Varying a nanobody against a YolD-like protein

The nanobody covered a surface of the YolD-like protein made mostly of beta strands, with an exposed strand edge, a patch of hydrophobic side chains and a rim of charged residues, some on neighboring helices. All structures and binding outcomes described here were computed, not measured.

Target sequence: MRVLQFLLNAPIRRRIRTLQAKLELLANRVEQLELTLEASGFPDIETREKLYMSMGKPLTVLVGDSVIQGTLFSILNESLELRDDSGQLVMIPLPRITAIRF

Starting nanobody: QVQLQESGGGLVQAGESLRLSCAASGGFLLLRQMGWFRQAPGKEREFVASIGLRSGTTYAMDFVKGRFTISRDNSKNTLYLQMNSLKPEDTAVYYCAAFLRPPPRNRPEDVDYWGQGTQVTVSS

Modelled complex:
């Protein structure tokens, strides 16, 4: 009985292994793309200078598929701090930023 | 399918520190955001802090600034809340929360999975 049930479940186990392998490949591909974005050098020097001039002003930051709006509160070595319109403190890693709208 | 298990709660005196942990299992690779909420007796469950699992962006309420730090391990399956300079007002059950999509407001109704909670009691 256990051997027969094991054999009858083999197509399901193969599908699970296939899906797991695809998830791992997709996760690796996402990581590679994220590393490529970090290596692009954004934010560039001009953008970083604009950030310093924008202290206390509204800012829109795009991080992957997220849009974050808030008032620029501080600029740290590798991150920004914003206060959003809900009053939350938002800390965004600079290498993860894809675009900034001033 | 996602299971969240909190640990690290307990009884401490005011001014002391605690570190909460939340271990995620089952389907955790699909999560986009994880965070902490707390509920004091007779109060509504309130947001404390959260972190974007891909972006690393953190969100926090003002009352935790300078005292609480949210972080996660490199495997992205364990969430931490470092709580320093604890006050009696911090006494609550702390819940780990997970989101399939980054929530715009970090509200309890946006949470997809809850942990069981861990009690934190701060005596004066």
């Amino acid at each position: 009985m256990r051997v027969l049930q094991f054999l009858l479940n083999a197509p399901i186990r193969r599908r699970i292994r296939t899906l797991q392998a695809k998830l791992e490949l997709l996760a690796n591909r996402v990581e590679q793309l994220e590393l490529t974005l970090e290596a692009s050098g954004f934010p560039d020097i001009e953008t970083r200078e604009k950030l310093y001039m924008s202290m206390g002003k509204p800012l829109t930051v795009l991080v992957g598929d997220s849009v974050i709006q808030g008032t620029l509160f501080s600029i740290l070595n590798e991150s920004l701090e914003l206060r959003d319109d809900s009053g939350q403190l938002v800390m965004i890693p600079l290498p993860r930023i894809t675009a900034i709208r001033f | 399918q996602v299971q969240l298990q909190e640990s690290g709660g307990g009884l401490v005196q005011a001014g002391e520190s605690l570190r909460l942990s939340c271990a995620a299992s089952g389907g955790f690779l699909l999560l986009r955001q994880m965070g902490w909420f707390r509920q004091a007796p007779g109060k509504e469950r309130e947001f404390v802090a959260s972190i974007g699992l891909r972006s690393g962006t953190t969100y926090a309420m003002d009352f935790v600034k300078g005292r609480f730090t949210i972080s996660r391990d490199n495997s992205k399956n364990t969430l931490y809340l470092q709580m320093n300079s604890l006050k009696p007002e911090d006494t609550a059950v702390y819940y780990c929360a997970a989101f399939l999509r980054p929530p715009p407001r970090n509200r309890p109704e946006d949470v997809d999975y809850w942990g069981q909670g861990t009690q934190v009691t701060v005596s004066s």

Residues are numbered sequentially along each chain, not by an antibody scheme. In the starting model, binder T58 in CDR2 and framework residue A60 formed backbone hydrogen bonds with target M91 and L89, respectively. Salt bridges joined binder R32 to target D65 and binder D62 to target R83. A script chose each substitution and applied it to the current lead, the best design so far, which at first was the starting nanobody.

Variant 1. Consider R105I in CDR3, where the arginine formed a salt bridge with target D85 and a hydrogen bond with target S86. Relative to the current lead, predicted affinity was sharply lowered. The variant could not be placed reliably on the target. Isoleucine offers neither charge nor a side-chain hydrogen bond, so it probably suited this acidic stretch poorly.

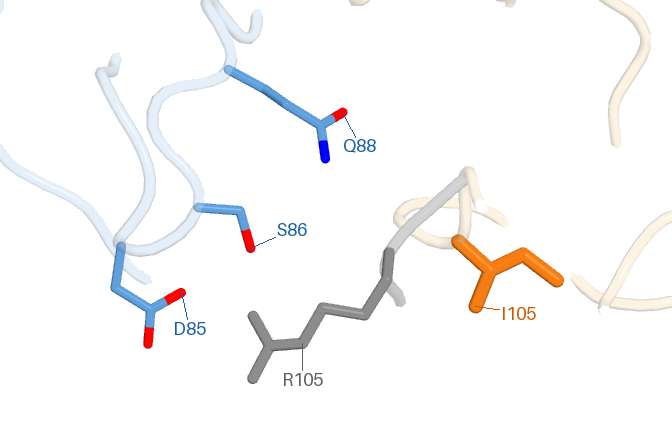
R105I is laid onto the earlier pose near target D85, S86 and Q88, with the old side chain gray, the new one orange and target residues blue. Each close-up shows one of several predicted models, with close polar atoms joined by dashes; the description keeps to bonds found in a majority of the models.

Variant 2. Y59H replaced the CDR2 tyrosine that rested against target V90. This variant was expected to bind far more weakly than the current lead. Modelling gave no dependable arrangement of the complex. The smaller, more polar histidine ring may have been a poor partner for the valine.

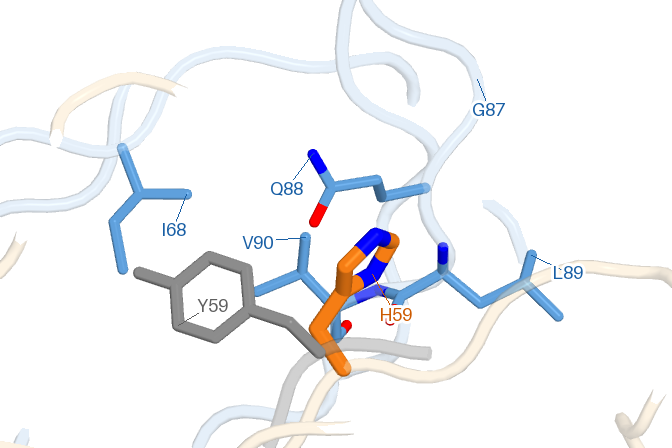
Y59H is overlaid on the earlier pose beside target I68, G87, Q88, L89 and V90.

Variant 3. T58A altered the CDR2 residue whose backbone paired with that of target M91. The variant's affinity was estimated to be far lower than that of the current lead, and its pose was uncertain. Alanine keeps the same backbone groups, but a beta-branched side chain such as threonine, which forks next to the backbone, favors an extended strand and may have supported the pairing.

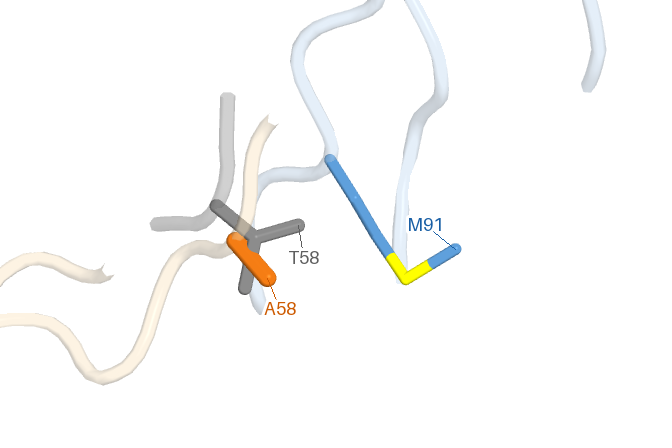
T58A is laid onto the earlier pose next to target M91.

Variant 4. Consider T57V in CDR2, where the threonine lay against target I68. Predicted affinity was raised, and this variant became the current lead. The valine contacted target V63, I68 and I92, although binder R105 lost its hydrogen bond to target S86. Exchanging a hydroxyl for a methyl preserves shape while removing polarity, which likely suited this hydrophobic cluster.

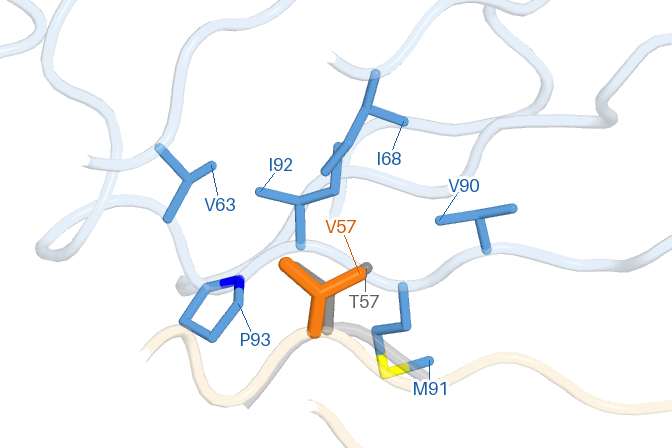
T57V is shown among target V63, I68, V90, M91, I92 and P93.

Variant 5. V57Q replaced that valine, which sat against target V63, I68 and I92. Binding was predicted to be much weaker than for the current lead. No trustworthy pose emerged. Glutamine is longer and ends in a polar amide, which would presumably be costly to bury among hydrocarbon side chains.

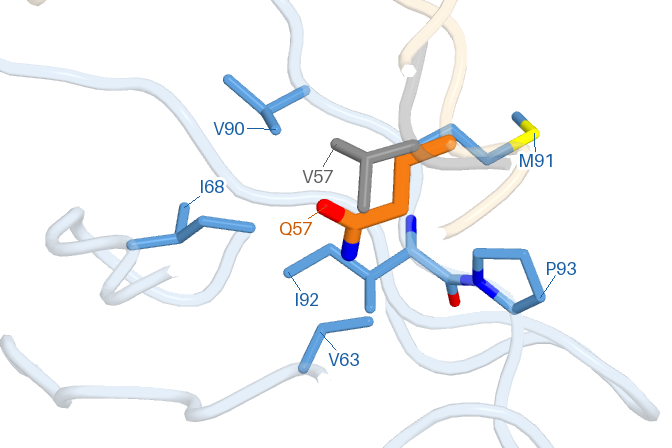
V57Q is overlaid on the earlier pose near target V63, I68 and I92.

Variant 6. Y59M exchanged the CDR2 tyrosine lying on target V90 for methionine. Affinity was estimated to be far below that of the current lead. The methionine still contacted target V90, and binder K65 gained a salt bridge with target E81, so the contacts did not explain the drop. Perhaps a flexible chain could not stand in for a broad, rigid ring.

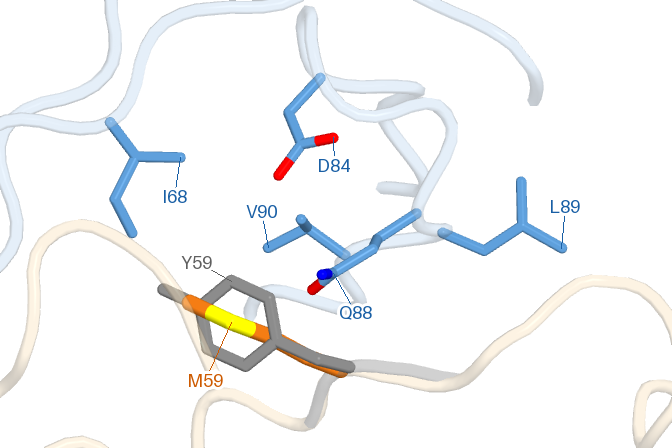
Y59M is shown with target I68, D84, Q88, L89 and V90.

Variant 7. Consider Y59N, at the same tyrosine over target V90. Relative to the current lead, computed affinity was greatly lowered. The model left the binder's placement unresolved. Asparagine is short and polar, and probably supplied too little nonpolar surface to cover the valine.

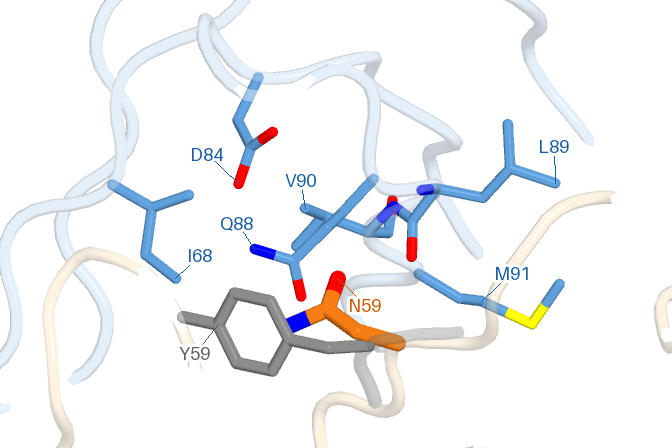
Y59N is laid onto the earlier pose near target I68, D84, Q88 and V90.

Variant 8. T58P changed the CDR2 threonine that was hydrogen-bonded, backbone to backbone, with target M91. The variant was expected to bind much more weakly than the current lead, and it had no reliable pose. Proline lacks a backbone amide hydrogen and restricts the chain's geometry, either of which could have disrupted strand pairing.

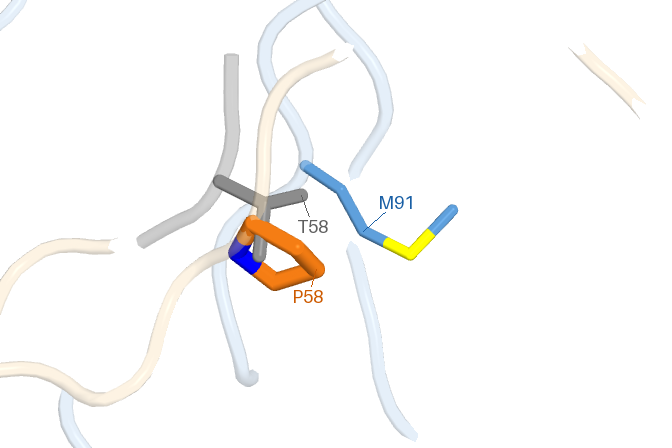
T58P is overlaid on the earlier pose beside target M91.

Variant 9. R54K replaced a CDR2 arginine joined to target R96 by a backbone hydrogen bond. Affinity was estimated to be close to that of the current lead, and the substitution was not carried forward. Lysine kept both the backbone bond and the positive charge, which may explain why so little changed beside an acidic target helix.

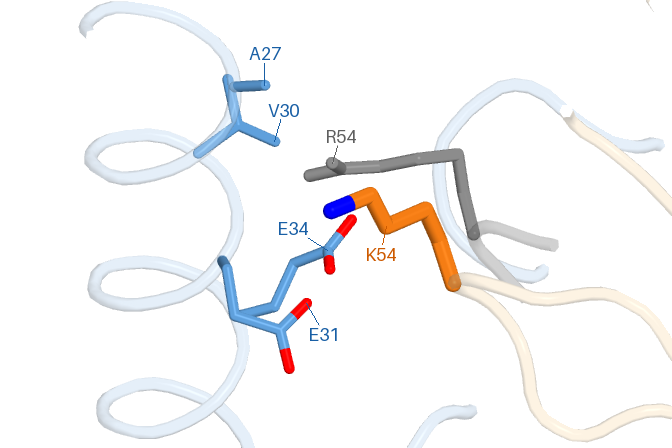
R54K is shown with target A27, V30, E31 and E34.

Variant 10. Consider V57L, at the CDR2 valine nestled against target V63, I68 and I92. Predicted affinity fell far below that of the current lead, and the complex could not be modelled with confidence. Leucine is also hydrophobic, but it is larger and branches farther from the backbone. The site therefore seemed to select for shape as well as nonpolar character.

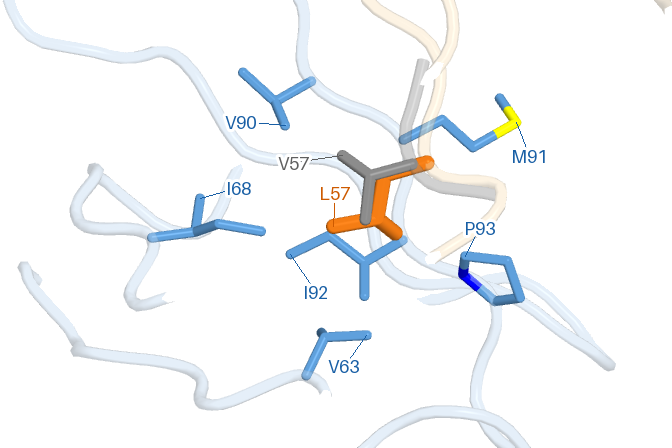
V57L is laid onto the earlier pose near target V63, I68 and I92.

Variant 11. S55R replaced a CDR2 serine that only grazed target V63, P93 and R96. Much weaker binding than the current lead's was predicted. The resulting pose was too uncertain to interpret. Arginine may have been too bulky here, or the serine may have helped to shape the CDR2 turn.

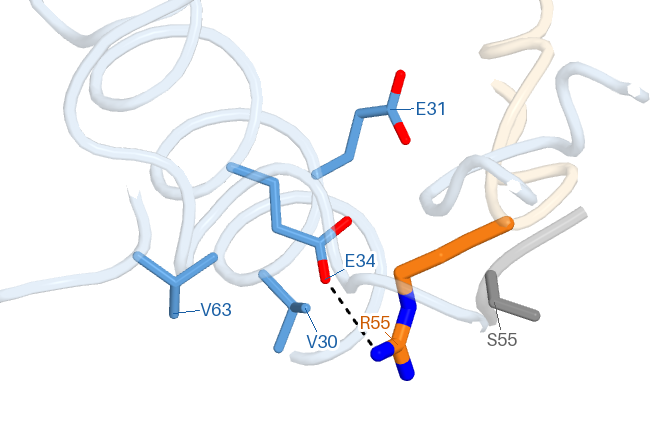
S55R is shown with target V30, E31, E34 and V63.

Variant 12. L29R changed a CDR1 leucine in marginal contact with target Q20, L23 and E24. Affinity was estimated to be higher than that of the current lead, so T57V + L29R took its place. In this model the arginine made no consistent target contact, leaving the gain without a clear structural explanation. General attraction to the glutamates of the nearby target helix was one possibility.

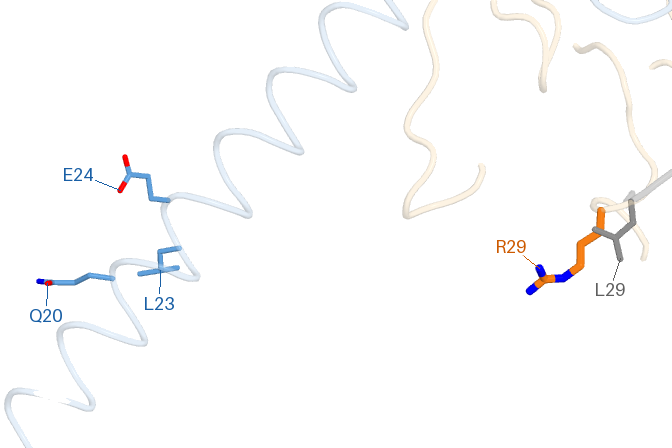
L29R is shown near target Q20, L23 and E24.

Variant 13. Consider T58I, at the CDR2 position paired with the backbone of target M91. Predicted affinity was raised, making T57V + L29R + T58I the current lead. The bond to target M91 persisted, while binder R105 lost a backbone hydrogen bond to target Q88. Isoleucine shares threonine's beta branching, which alanine and proline lack, suggesting that strand preference mattered here and the hydroxyl was dispensable.

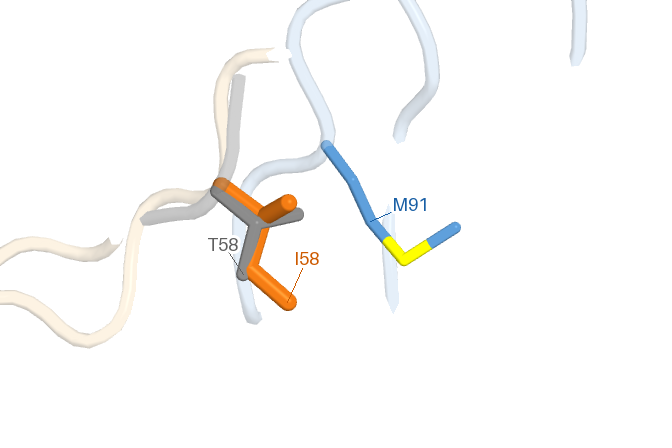
T58I is shown beside target M91, with the old binder laid onto the new pose.

Variant 14. N106P replaced the CDR3 asparagine that hydrogen-bonded to target Q88. The variant was expected to bind far more weakly than the current lead. Proline merely brushed target Q88, although binder R29 gained a salt bridge with target E31 and binder Y59 came into contact with target Q88. The lost hydrogen bond, or a constrained CDR3 backbone, probably outweighed those additions.

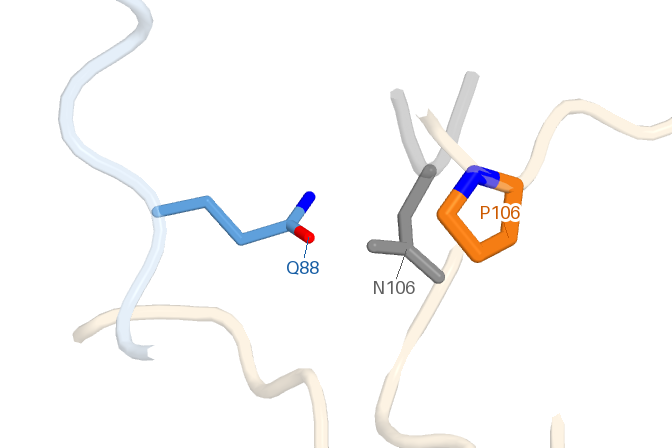
N106P is shown next to target Q88.

Variant 15. S55G removed the side chain of the CDR2 serine that lightly touched target V63, P93 and R96. Affinity was estimated to be much lower than that of the current lead, and no dependable pose was found. Bulk could not explain the result for glycine. Taken with the arginine variant, it suggested that serine helped to hold the turn in shape.

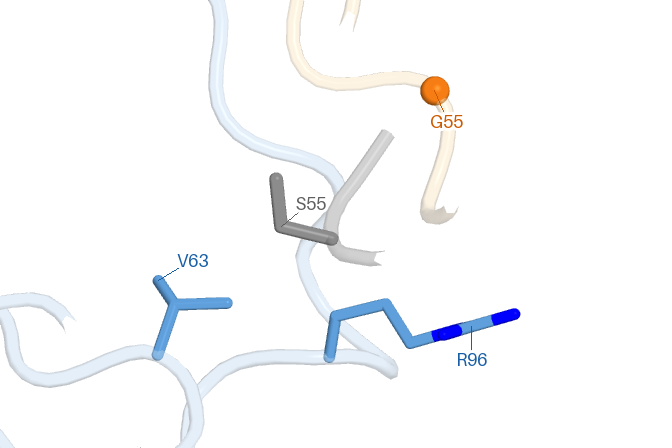
S55G is overlaid on the earlier pose near target V63 and R96.

Variant 16. Consider Y59F, which took the hydroxyl off the CDR2 tyrosine resting on target V90. Predicted affinity was neither appreciably raised nor lowered, and the current lead kept its tyrosine. Phenylalanine maintained the contact with target V90, and binder R105 regained its backbone hydrogen bond to target Q88. The six-membered aromatic ring thus appeared to be the important part of the side chain.

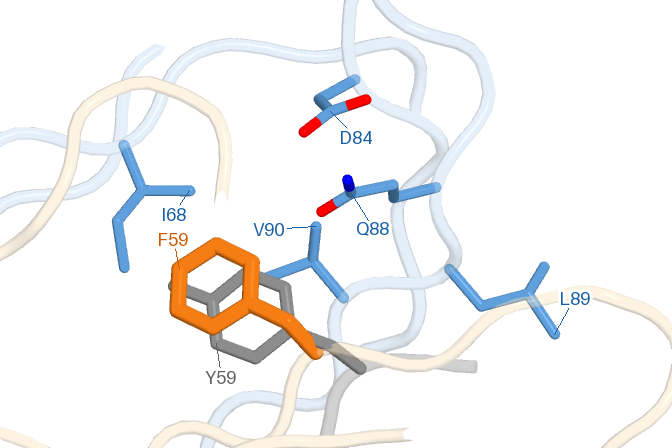
Y59F is shown with target I68, D84, Q88, L89 and V90.

Variant 17. Y59S put serine in place of the same tyrosine against target V90. Binding was predicted to be far weaker than for the current lead. Serine made only glancing contact with target Q88, L89 and V90, and was probably too small to cover the surface that the ring had occupied.

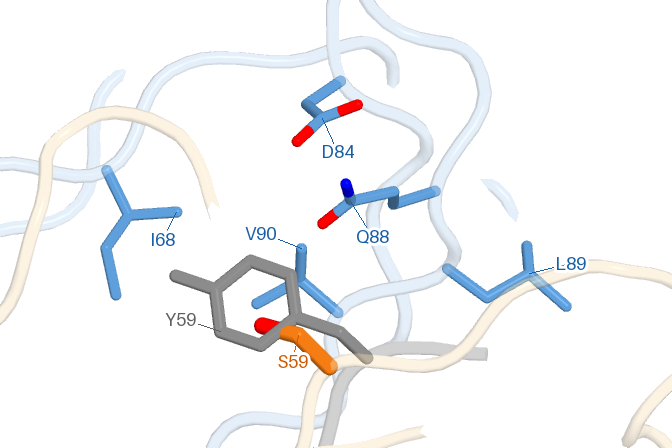
Y59S is shown beside target I68, D84, Q88, L89 and V90.

Variant 18. G56D added a side chain to a CDR2 glycine that scarcely reached target M91 and P93. Affinity was estimated to be far lower than that of the current lead. The aspartate lay against target P93 and R96, and binder R29 gained a salt bridge with target E31, so the contacts alone did not account for the loss. The turn may have needed backbone angles that glycine adopts most easily, or partly burying a carboxylate may have been costly.

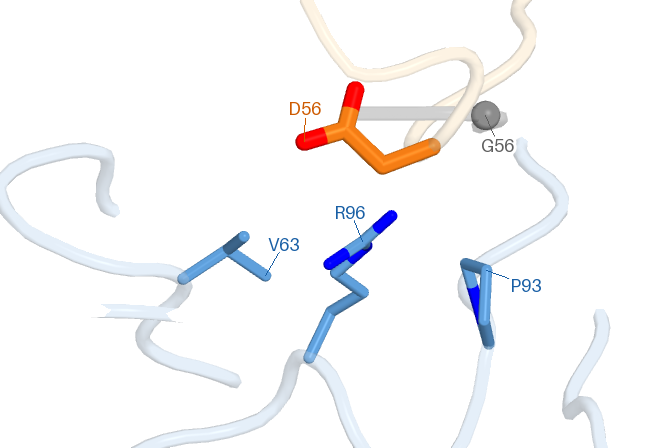
G56D is shown with target V63, P93 and R96.

The best design overall was variant 13, carrying L29R + T57V + T58I: QVQLQESGGGLVQAGESLRLSCAASGGFRLLRQMGWFRQAPGKEREFVASIGLRSGVIYAMDFVKGRFTISRDNSKNTLYLQMNSLKPEDTAVYYCAAFLRPPPRNRPEDVDYWGQGTQVTVSS

It was predicted to bind far better than the starting nanobody, and its interface was modelled with moderate confidence. In the final model, binder R29 lay against target E24 and formed a salt bridge with it, though its partner varied among models and should be treated as tentative. Binder R54 formed a salt bridge with target E34, and binder framework residue F47 rested on target Q88.

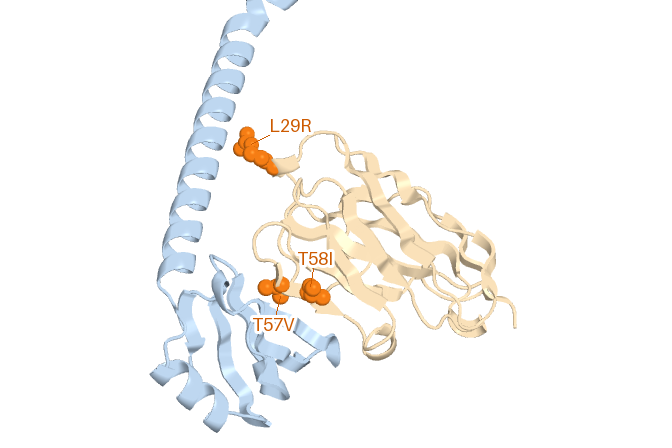
The whole final complex is shown with the target pale blue, the binder pale orange and the side chains that differ from the start as orange spheres.

For this target, the predictions favored a binder that paired the backbones of its residues 58 and 60 with target M91 and L89 and covered the adjacent hydrophobic patch with closely fitting side chains. That meant a compact valine at binder position 57 against target V63, I68 and I92, a beta-branched residue at 58, preferably isoleucine, and tyrosine or phenylalanine at 59 over target V90.

Around this core, the predictions favored binder S55 and G56 in the turn, N106 facing target Q88, arginine at 29, and either arginine or lysine at 54. Binder R105 was preferred to isoleucine in the starting design, although it was not among the main final contacts. The salt bridges from binder R32 and D62 persisted but were never tested by substitution. The changes to avoid, by these predictions, were longer or polar side chains at 57, alanine or proline at 58, loss of the six-membered ring at 59, proline at 106, and replacement of the small turn residues, however little they seemed to touch the target.